Side-chain changes in a nanobody against the molybdopterin synthase sulfur carrier subunit

Target sequence, from Alphaproteobacteria: MKIIYFSWVRERIGINHEIINLPKDINNIEKLLDFLSHKGSGYKDALSNKKVLKFSVNFEFVDITHKIKNDDEIAIFPPVTGG

Starting nanobody (VHH): QVQLVQSGGGLVQAGGSLRLSCAASVRLSDIDVMGWYRQAPGKQRELVADIDRDGGAIYADSGKGRFTISRDNAKNTVYLQMNRLKPEDTAVYYCHAVTYDGALRRAWGQGTQVTVSS

Folding the sequences together gives this model.
Amino acid sequence: MKIIYFSWVRERIGINHEIINLPKDINNIEKLLDFLSHKGSGYKDALSNKKVLKFSVNFEFVDITHKIKNDDEIAIFPPVTGG
Amino acid sequence: QVQLVQSGGGLVQAGGSLRLSCAASVRLSDIDVMGWYRQAPGKQRELVADIDRDGGAIYADSGKGRFTISRDNAKNTVYLQMNRLKPEDTAVYYCHAVTYDGALRRAWGQGTQVTVSS
């Protein structure tokens, strides 16, 4: 699974993108965020307030309950704030 | 809006090397991620390598240790150096660029055939 991080999500995590092997029990965006939050304090800081985050799966906007697969490409970013 | 023009590729014998190039219509500093995908006949398009605006690179397992992605900001160009090529590397290679400025966008290059003969 490829993940891209944008804006302050990227800055807090410390990397722009990564490849992970999706654990078999992780099948939606919310569970993915919980899994990623355990990777470090930057992840926990960026991902703890799930309701302010926006998601895409294969370049289509989705909600936090959207199902995912290991061959998906995920983007995580804040809402548009202008400028 | 971002246009990508690819060059390089072609026919090479197994064990050989190729360098793919991808020139962007905008400055690379305006692009969040650039990189390469490939698609073999009858297969899905798969990631090969990506590079971010800070030079951070990620590689798919298929080319790890053999492929190197790099960028030249002065030429607005990203390169994929492919060494120790194998017949299973035969595919059309696509450059891509990802931008986010309130809308998430991806542009694709036209594709470059790489054929590795035994």
């Amino acid at each position: 699974m490829k993940i891209i991080y944008f804006s302050w999500v990227r800055e807090r995590i410390g990397i722009n993108h990564e490849i992970i092997n999706l654990p078999k029990d992780i099948n939606n965006i919310e569970k993915l965020l919980d899994f990623l939050s355990h990777k470090g304090s930057g992840y926990k800081d960026a991902l703890s307030n799930k309701k302010v985050l926006k998601f895409s799966v294969n370049f289509e906007f989705v909600d936090i309950t959207h199902k995912i697969k290991n061959d998906d490409e995920i983007a995580i970013f804040p809402p548009v704030t202008g400028g | 809006q971002v246009q990508l023009v690819q060059s390089g590729g072609g026919l090479v014998q197994a064990g050989g090397s190729l360098r793919l190039s991808c020139a962007a219509s905008v400055r690379l500093s305006d692009i969040d991620v650039m990189g390469w995908y490939r698609q073999a006949p009858g297969k899905q398009r798969e990631l090969v390598a990506d590079i971010d605006r800070d030079g951070g690179a990620i590689y798919a397992d298929s080319g790890k240790g053999r492929f190197t992605i790099s960028r030249d900001n002065a030429k607005n160009t990203v390169y994929l150096q492919m060494n120790r090529l194998k017949p299973e590397d035969t595919a059309v290679y696509y450059c891509h660029a990802v931008t986010y400025d309130g809308a998430l966008r991806r542009a694709w290059g036209q594709g470059t055939q790489v054929t590795v003969s035994s």

The site lies mainly on the target's strands. Target residues I4, F6, F59 and F77 form a hydrophobic patch that meets the binder's CDR3, while CDR2 runs along target N16 to I19. Binder framework residue Y37 hydrogen bonds to target K2 and E73. Numbering is sequential along each chain and follows no antibody scheme. All structures and binding effects here are model predictions, and experiments could show otherwise.

The first candidate is D50W, in CDR2, where the aspartate forms a salt bridge with target K2. On a quick computational pass, D50W seems to hurt binding badly. The variant has no reliable placement on the target. Losing the charge pair and inserting a bulky indole could both contribute. The starting sequence remains the working design.

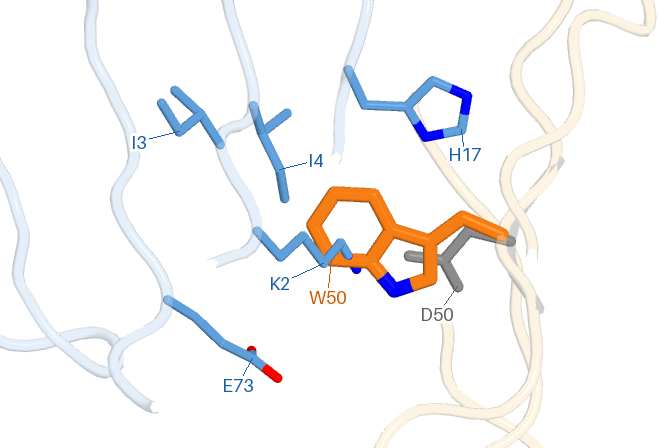
D50W laid onto the earlier pose, with the old side chain gray, the new one orange, and target K2, I3, I4, H17 and E73 blue. The close-ups each come from a single predicted structure, whose polar contacts are dashed; some don't hold up in repeat predictions, and the text doesn't count them.

G102L changes a CDR3 glycine that only grazes target V80. Under this variant, interaction with the target is predicted to be disfavoured. The modelled arrangement is too uncertain to read contacts from. The loop may need glycine's flexibility or small size, and G102 stays.

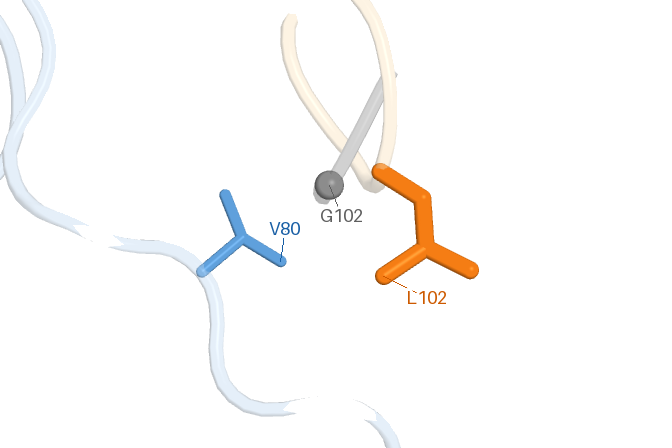
G102L beside target V80.

R53L replaces a CDR2 arginine in marginal contact with target N16. With this change, the binder is expected to bind about as strongly as before. Leucine finds no consistent partner, suggesting that this side chain contributes little to the interface. The change is not carried forward.

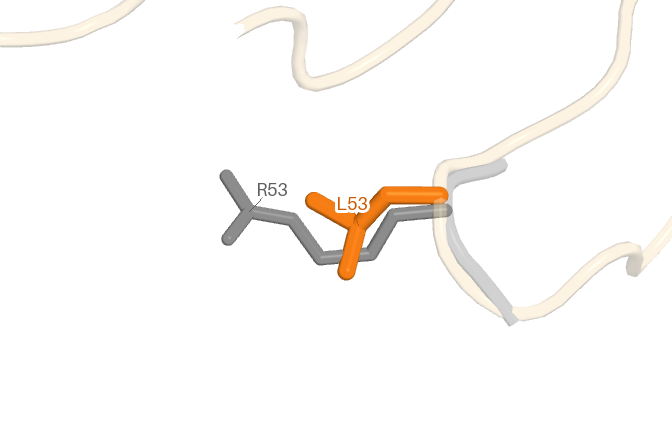
R53L, with no target residue near enough to draw.

V33F sits in CDR1, where valine just reaches target K2, I4 and H17. Relative to the working design, V33F probably binds better in the model. The ring packs against target I4, F6, N16 and H17. Nearby, binder D50 gains packing with target K2 and H17, and binder I58 with K2, while binder D52 loses its H17 contact. The larger side chain appears to fill space that valine leaves open. V33F enters the working design.

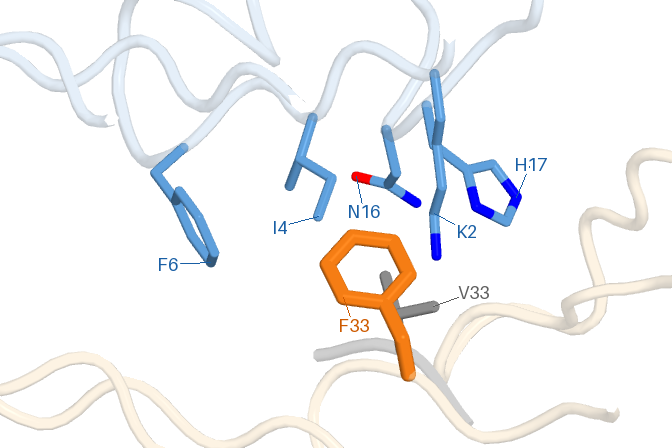
V33F among target K2, I4, F6, N16 and H17.

D32N neutralises the neighbouring CDR1 aspartate, which rests against target F6. Predicted affinity goes down. Asparagine still touches F6, but the binder adopts a different pose. The local contact does not explain the loss, and D32 stays.

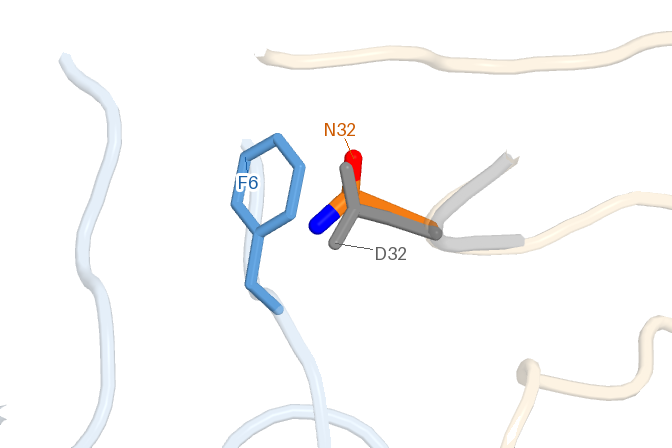
D32N near target F6, with the old binder laid onto the new pose.

D52E lengthens a CDR2 aspartate that hydrogen bonds to and packs against target N16. A quick pass predicts that it hurts binding greatly. No dependable complex emerges. Since the charge is unchanged, the likely problem is geometry: an extra methylene may push the carboxylate beyond its partner. The working design keeps D52.

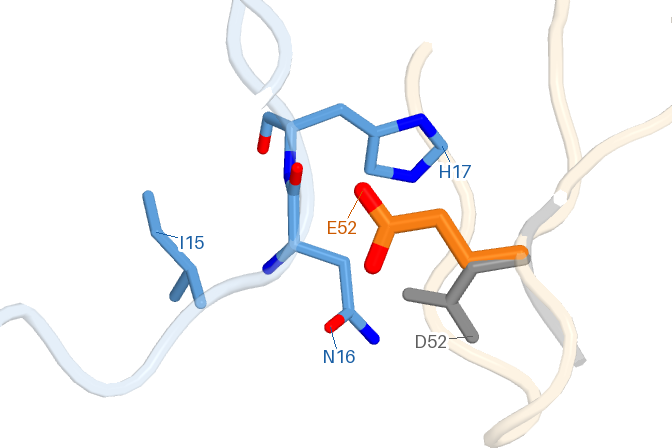
D52E laid onto the earlier pose, with target I15, N16 and H17.

F33L replaces the CDR1 ring that contacts target I4, F6, N16 and H17. Under F33L, the computed interaction is disfavoured. Leucine keeps I4 and H17 but misses F6 and N16, and binder D50 and I58 stop packing against target K2. Hydrophobicity alone seems insufficient without the ring's reach, so F33 stays.

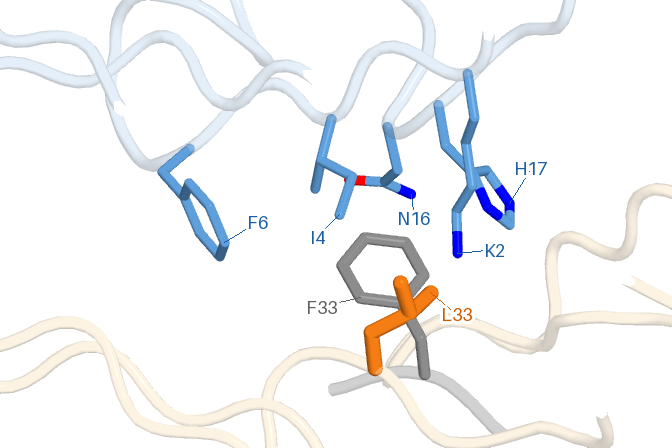
F33L with target K2, I4, F6, N16 and H17.

Y100R changes the CDR3 tyrosine lying against target F6 and F77. Edited this way, the binder is predicted to bind far less strongly. Its position on the target becomes uncertain. A flexible, charged side chain is probably a poor substitute for a ring beside these phenylalanines, and the change is dropped.

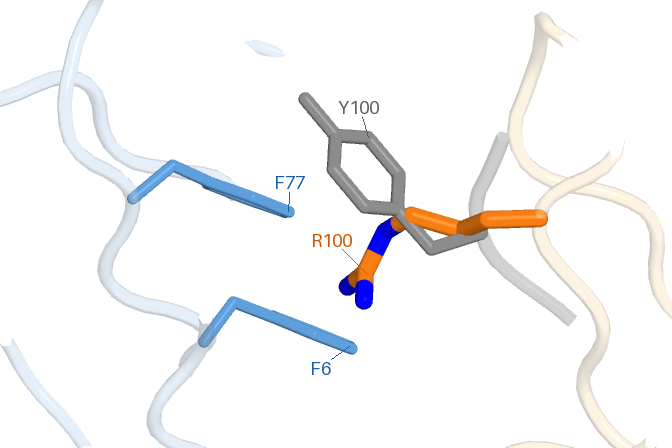
Y100R laid onto the earlier pose, beside target F6 and F77.

Y100F removes the hydroxyl from that same tyrosine against target F6 and F77. Relative to the working design, Y100F is predicted to bind better. Phenylalanine retains both partners and adds target V80. In CDR2, D50 gains a hydrogen bond to target H17, and D52 packs against H17 again. A less polar ring plausibly suits this hydrophobic patch. The working design becomes V33F/Y100F.

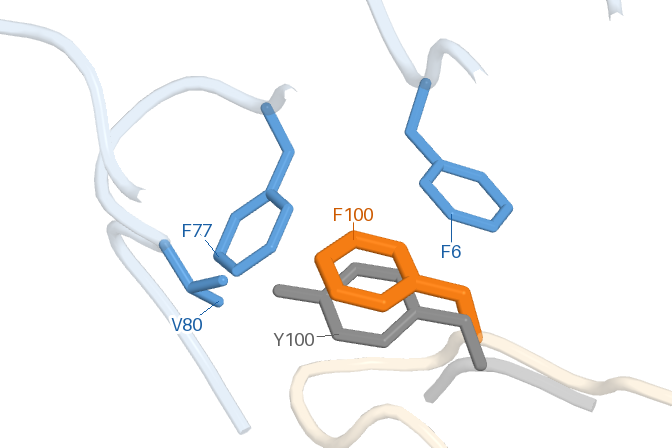
Y100F with target F6, F77 and V80.

A57F enlarges a CDR2 alanine that lightly brushes target H17. Predicted affinity falls sharply. The ring makes no lasting target contact, and H17 loses its hydrogen bonds with binder D50 and the G56 backbone, along with its packing against binder D52. The added bulk likely displaces CDR2 from the target strand. A57 stays.

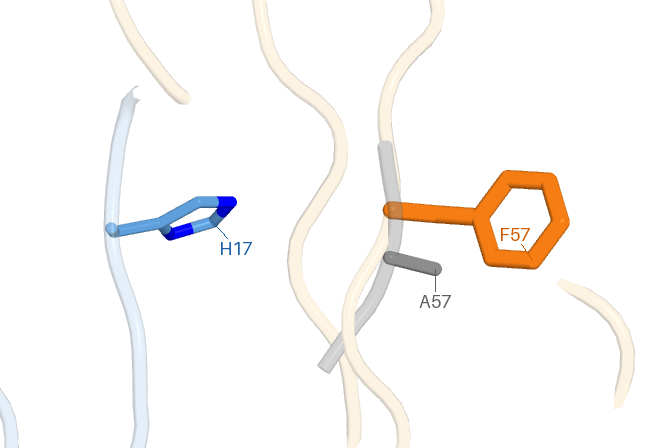
A57F near target H17.

F100I puts a branched aliphatic side chain where the CDR3 ring meets target F6, F77 and V80. On a quick modelling pass, it seems to hurt binding severely. No trustworthy pose is available. Taken with the tyrosine, phenylalanine and arginine results, this suggests that position 100 needs a flat aromatic surface as well as nonpolar character. F100 is retained.

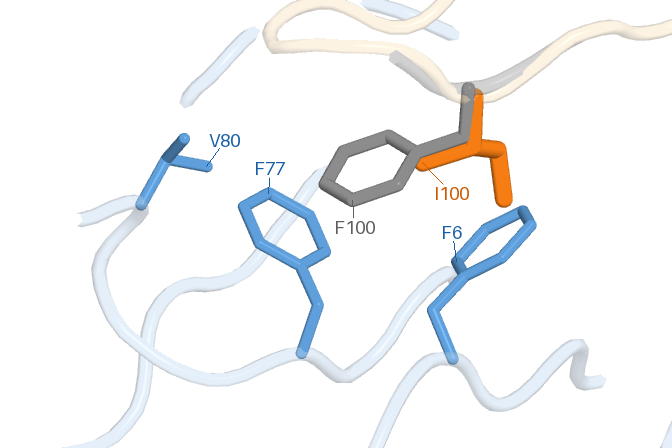
F100I laid onto the earlier pose, with target F6, F77 and V80.

L104P changes a CDR3 leucine that contacts target F6 and F59. Under this variant, interaction is predicted to be favoured. Proline keeps both contacts and adds target F77. Binder A103 now meets target F61, although binder F100 gives up target V80. Proline restricts the backbone and may hold the loop in a shape that fits the aromatic patch. The working design becomes V33F/Y100F/L104P.

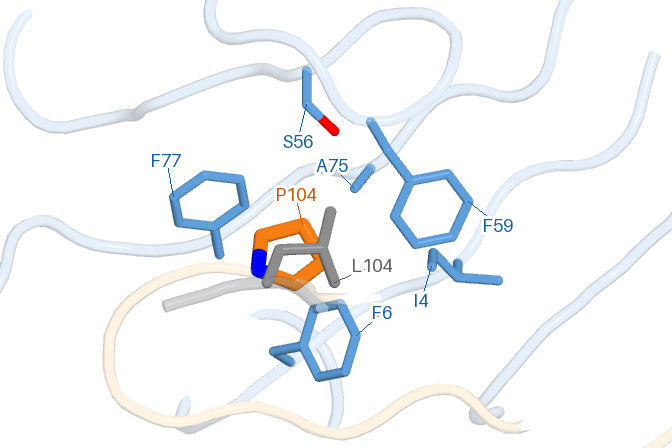
L104P among target I4, F6, S56, F59, A75 and F77.

R106W replaces a CDR3 arginine that lies against target F59 and forms a salt bridge with target E73. With this change, the binder is expected to bind less strongly. Tryptophan packs against target S56, F59 and F61, but the salt bridge is gone, and binder V98 and P104 lose F59. New contacts appear from binder L47, D52 and H96 to target K2, H17 and F59, respectively. These gains apparently do not repay the lost charge pair and CDR3 packing, so R106 stays.

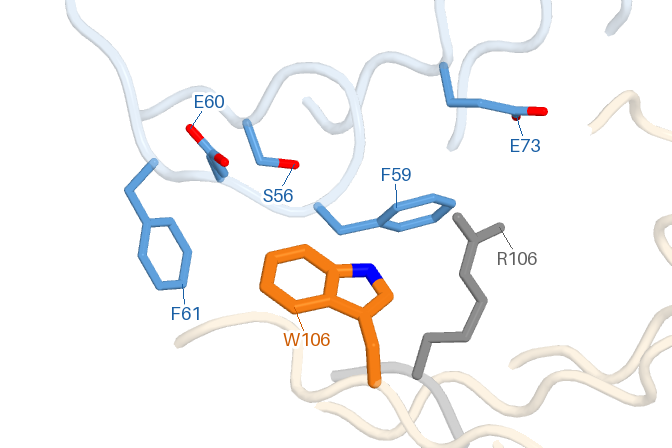
R106W with target S56, F59, E60, F61 and E73.

D32Q returns to the CDR1 aspartate, which now forms a salt bridge with target R10 as well as touching target F6. Relative to the working design, D32Q probably binds about the same in the model. Glutamine keeps F6 and hydrogen bonds to R10, while binder R53 comes near that like-charged arginine. A neutral polar group seems able to stand in for the charge. Glutamine's reach may distinguish it from asparagine, though that change was made on an earlier design. D32 is kept.

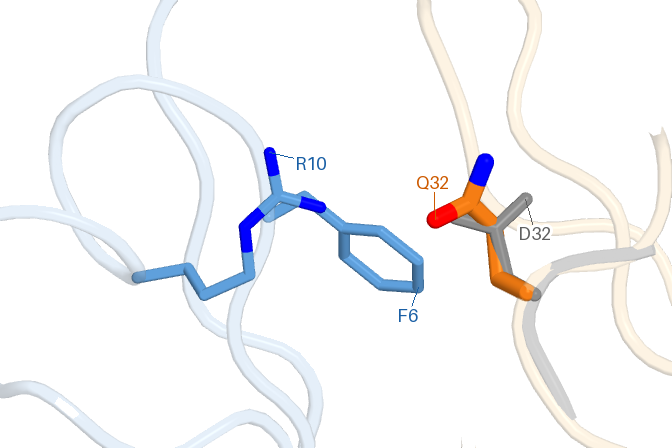
D32Q beside target F6 and R10.

V98L extends a CDR3 valine in contact with target F59. Predicted affinity drops steeply. Leucine still touches F59, so the contacts do not account for the result. Valine's compact shape may matter at the base of the loop, and it stays.

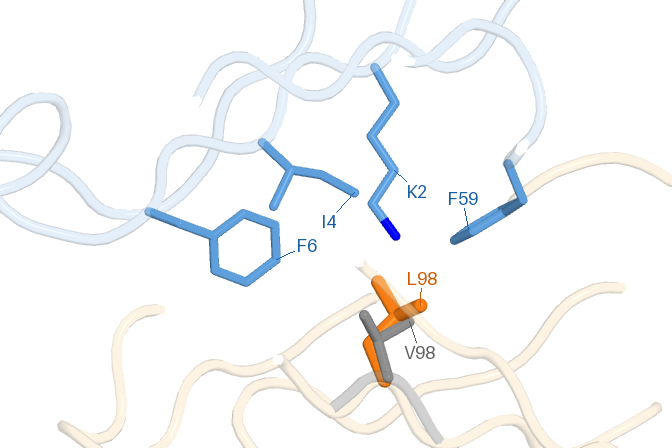
V98L with target K2, I4, F6 and F59.

F33L is tried again, now with F100 and P104 in place and the CDR1 ring still against target I4, F6, N16 and H17. A quick pass predicts that it hurts binding. Leucine again reaches only I4 and H17. Binder D50 and I58 lose their packing with target K2, and D50 also loses its packing with target H17. The repeat suggests that the ring supports neighbouring contacts in both backgrounds. F33 remains.

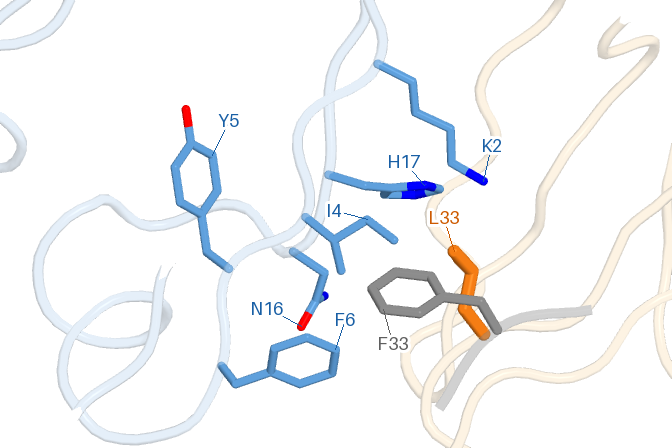
F33L among target K2, I4, Y5, F6, N16 and H17.

D54R reverses the charge of a CDR2 residue that hydrogen bonds to target N16. Under D54R, the computed interaction is essentially unaffected. Arginine only skims N16. The hydrogen bond appears dispensable, perhaps because binder D52 also engages N16. The working design is unchanged.

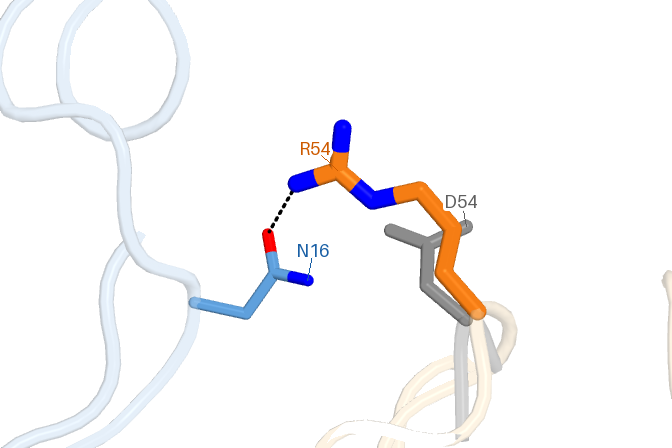
D54R near target N16.

G56N adds a side chain to the CDR2 glycine that makes a backbone hydrogen bond to target H17. So edited, the binder is predicted to bind about as strongly. Asparagine preserves the bond, which fits an interaction that needs no particular side chain. The change is not adopted.

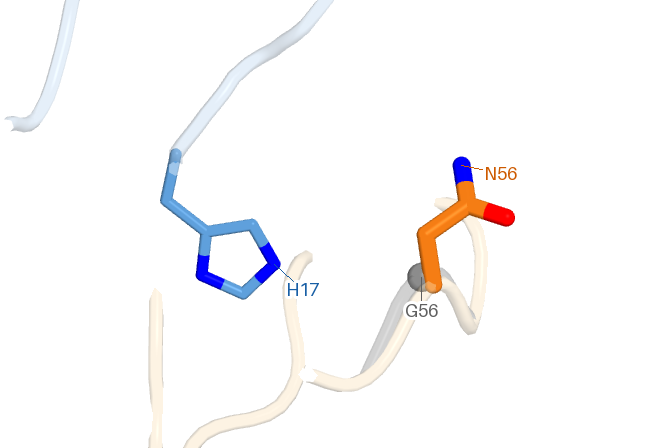
G56N beside target H17.

I58K changes a CDR2 isoleucine that spans target K2, H17, E18 and I19. Relative to the working design, I58K is expected to bind far worse. Lysine retains only H17. Binder D50 loses packing with target K2 and H17, binder D52 loses it with H17, and binder R53 approaches the like charge of target R10. Isoleucine probably supplies a nonpolar surface that seats CDR2, whereas lysine brings another positive charge near target K2. I58 stays.

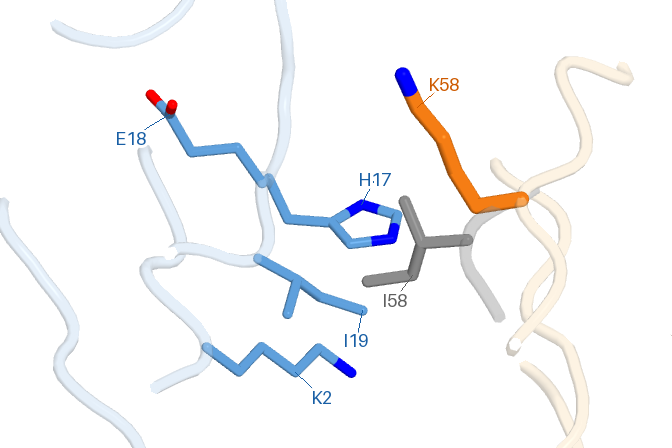
I58K with target K2, H17, E18 and I19.

The best design overall is V33F/Y100F/L104P. It is predicted to bind far better than the starting nanobody, and its interface is modelled with confidence.

Final sequence: QVQLVQSGGGLVQAGGSLRLSCAASVRLSDIDFMGWYRQAPGKQRELVADIDRDGGAIYADSGKGRFTISRDNAKNTVYLQMNRLKPEDTAVYYCHAVTFDGAPRRAWGQGTQVTVSS

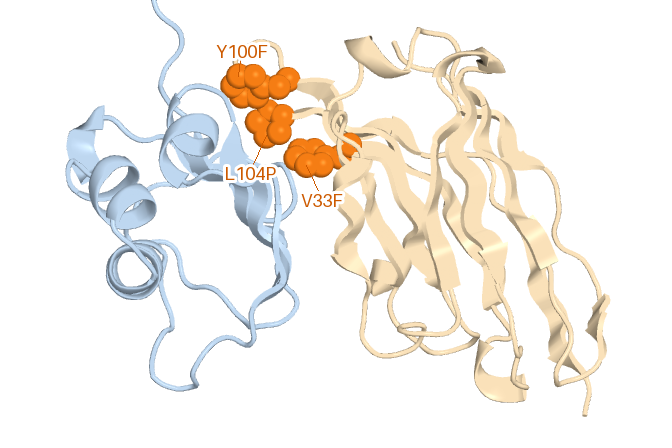
The final complex, with the target pale blue, the binder pale orange and the V33F/Y100F/L104P side chains as orange spheres.

The predictions favour a binder that covers the target's hydrophobic patch with closely fitted rings. Phenylalanine at binder position 33 links target I4 and F6 with N16 and H17, phenylalanine at 100 lies against target F6 and F77, and proline at 104 meets target F6, F59 and F77. Valine at 98 and isoleucine at 58 complete the nonpolar packing.

Around that core, they favour keeping the salt bridges from binder D50 to target K2 and from binder R106 to target E73, plus a short aspartate at binder 52 for target N16. Binder Y37 keeps its hydrogen bonds but is untested. Binder positions 53, 54 and 56 tolerate the changes tried without gain, and 32 accepts glutamine, although asparagine fares worse.

On the binder, the predictions argue against aliphatic replacements for the rings at 33 and 100, positive charge at 58 or 100, added bulk at 52, 57, 98 or 102, and trading the salt bridge at 50 or 106 for a tryptophan.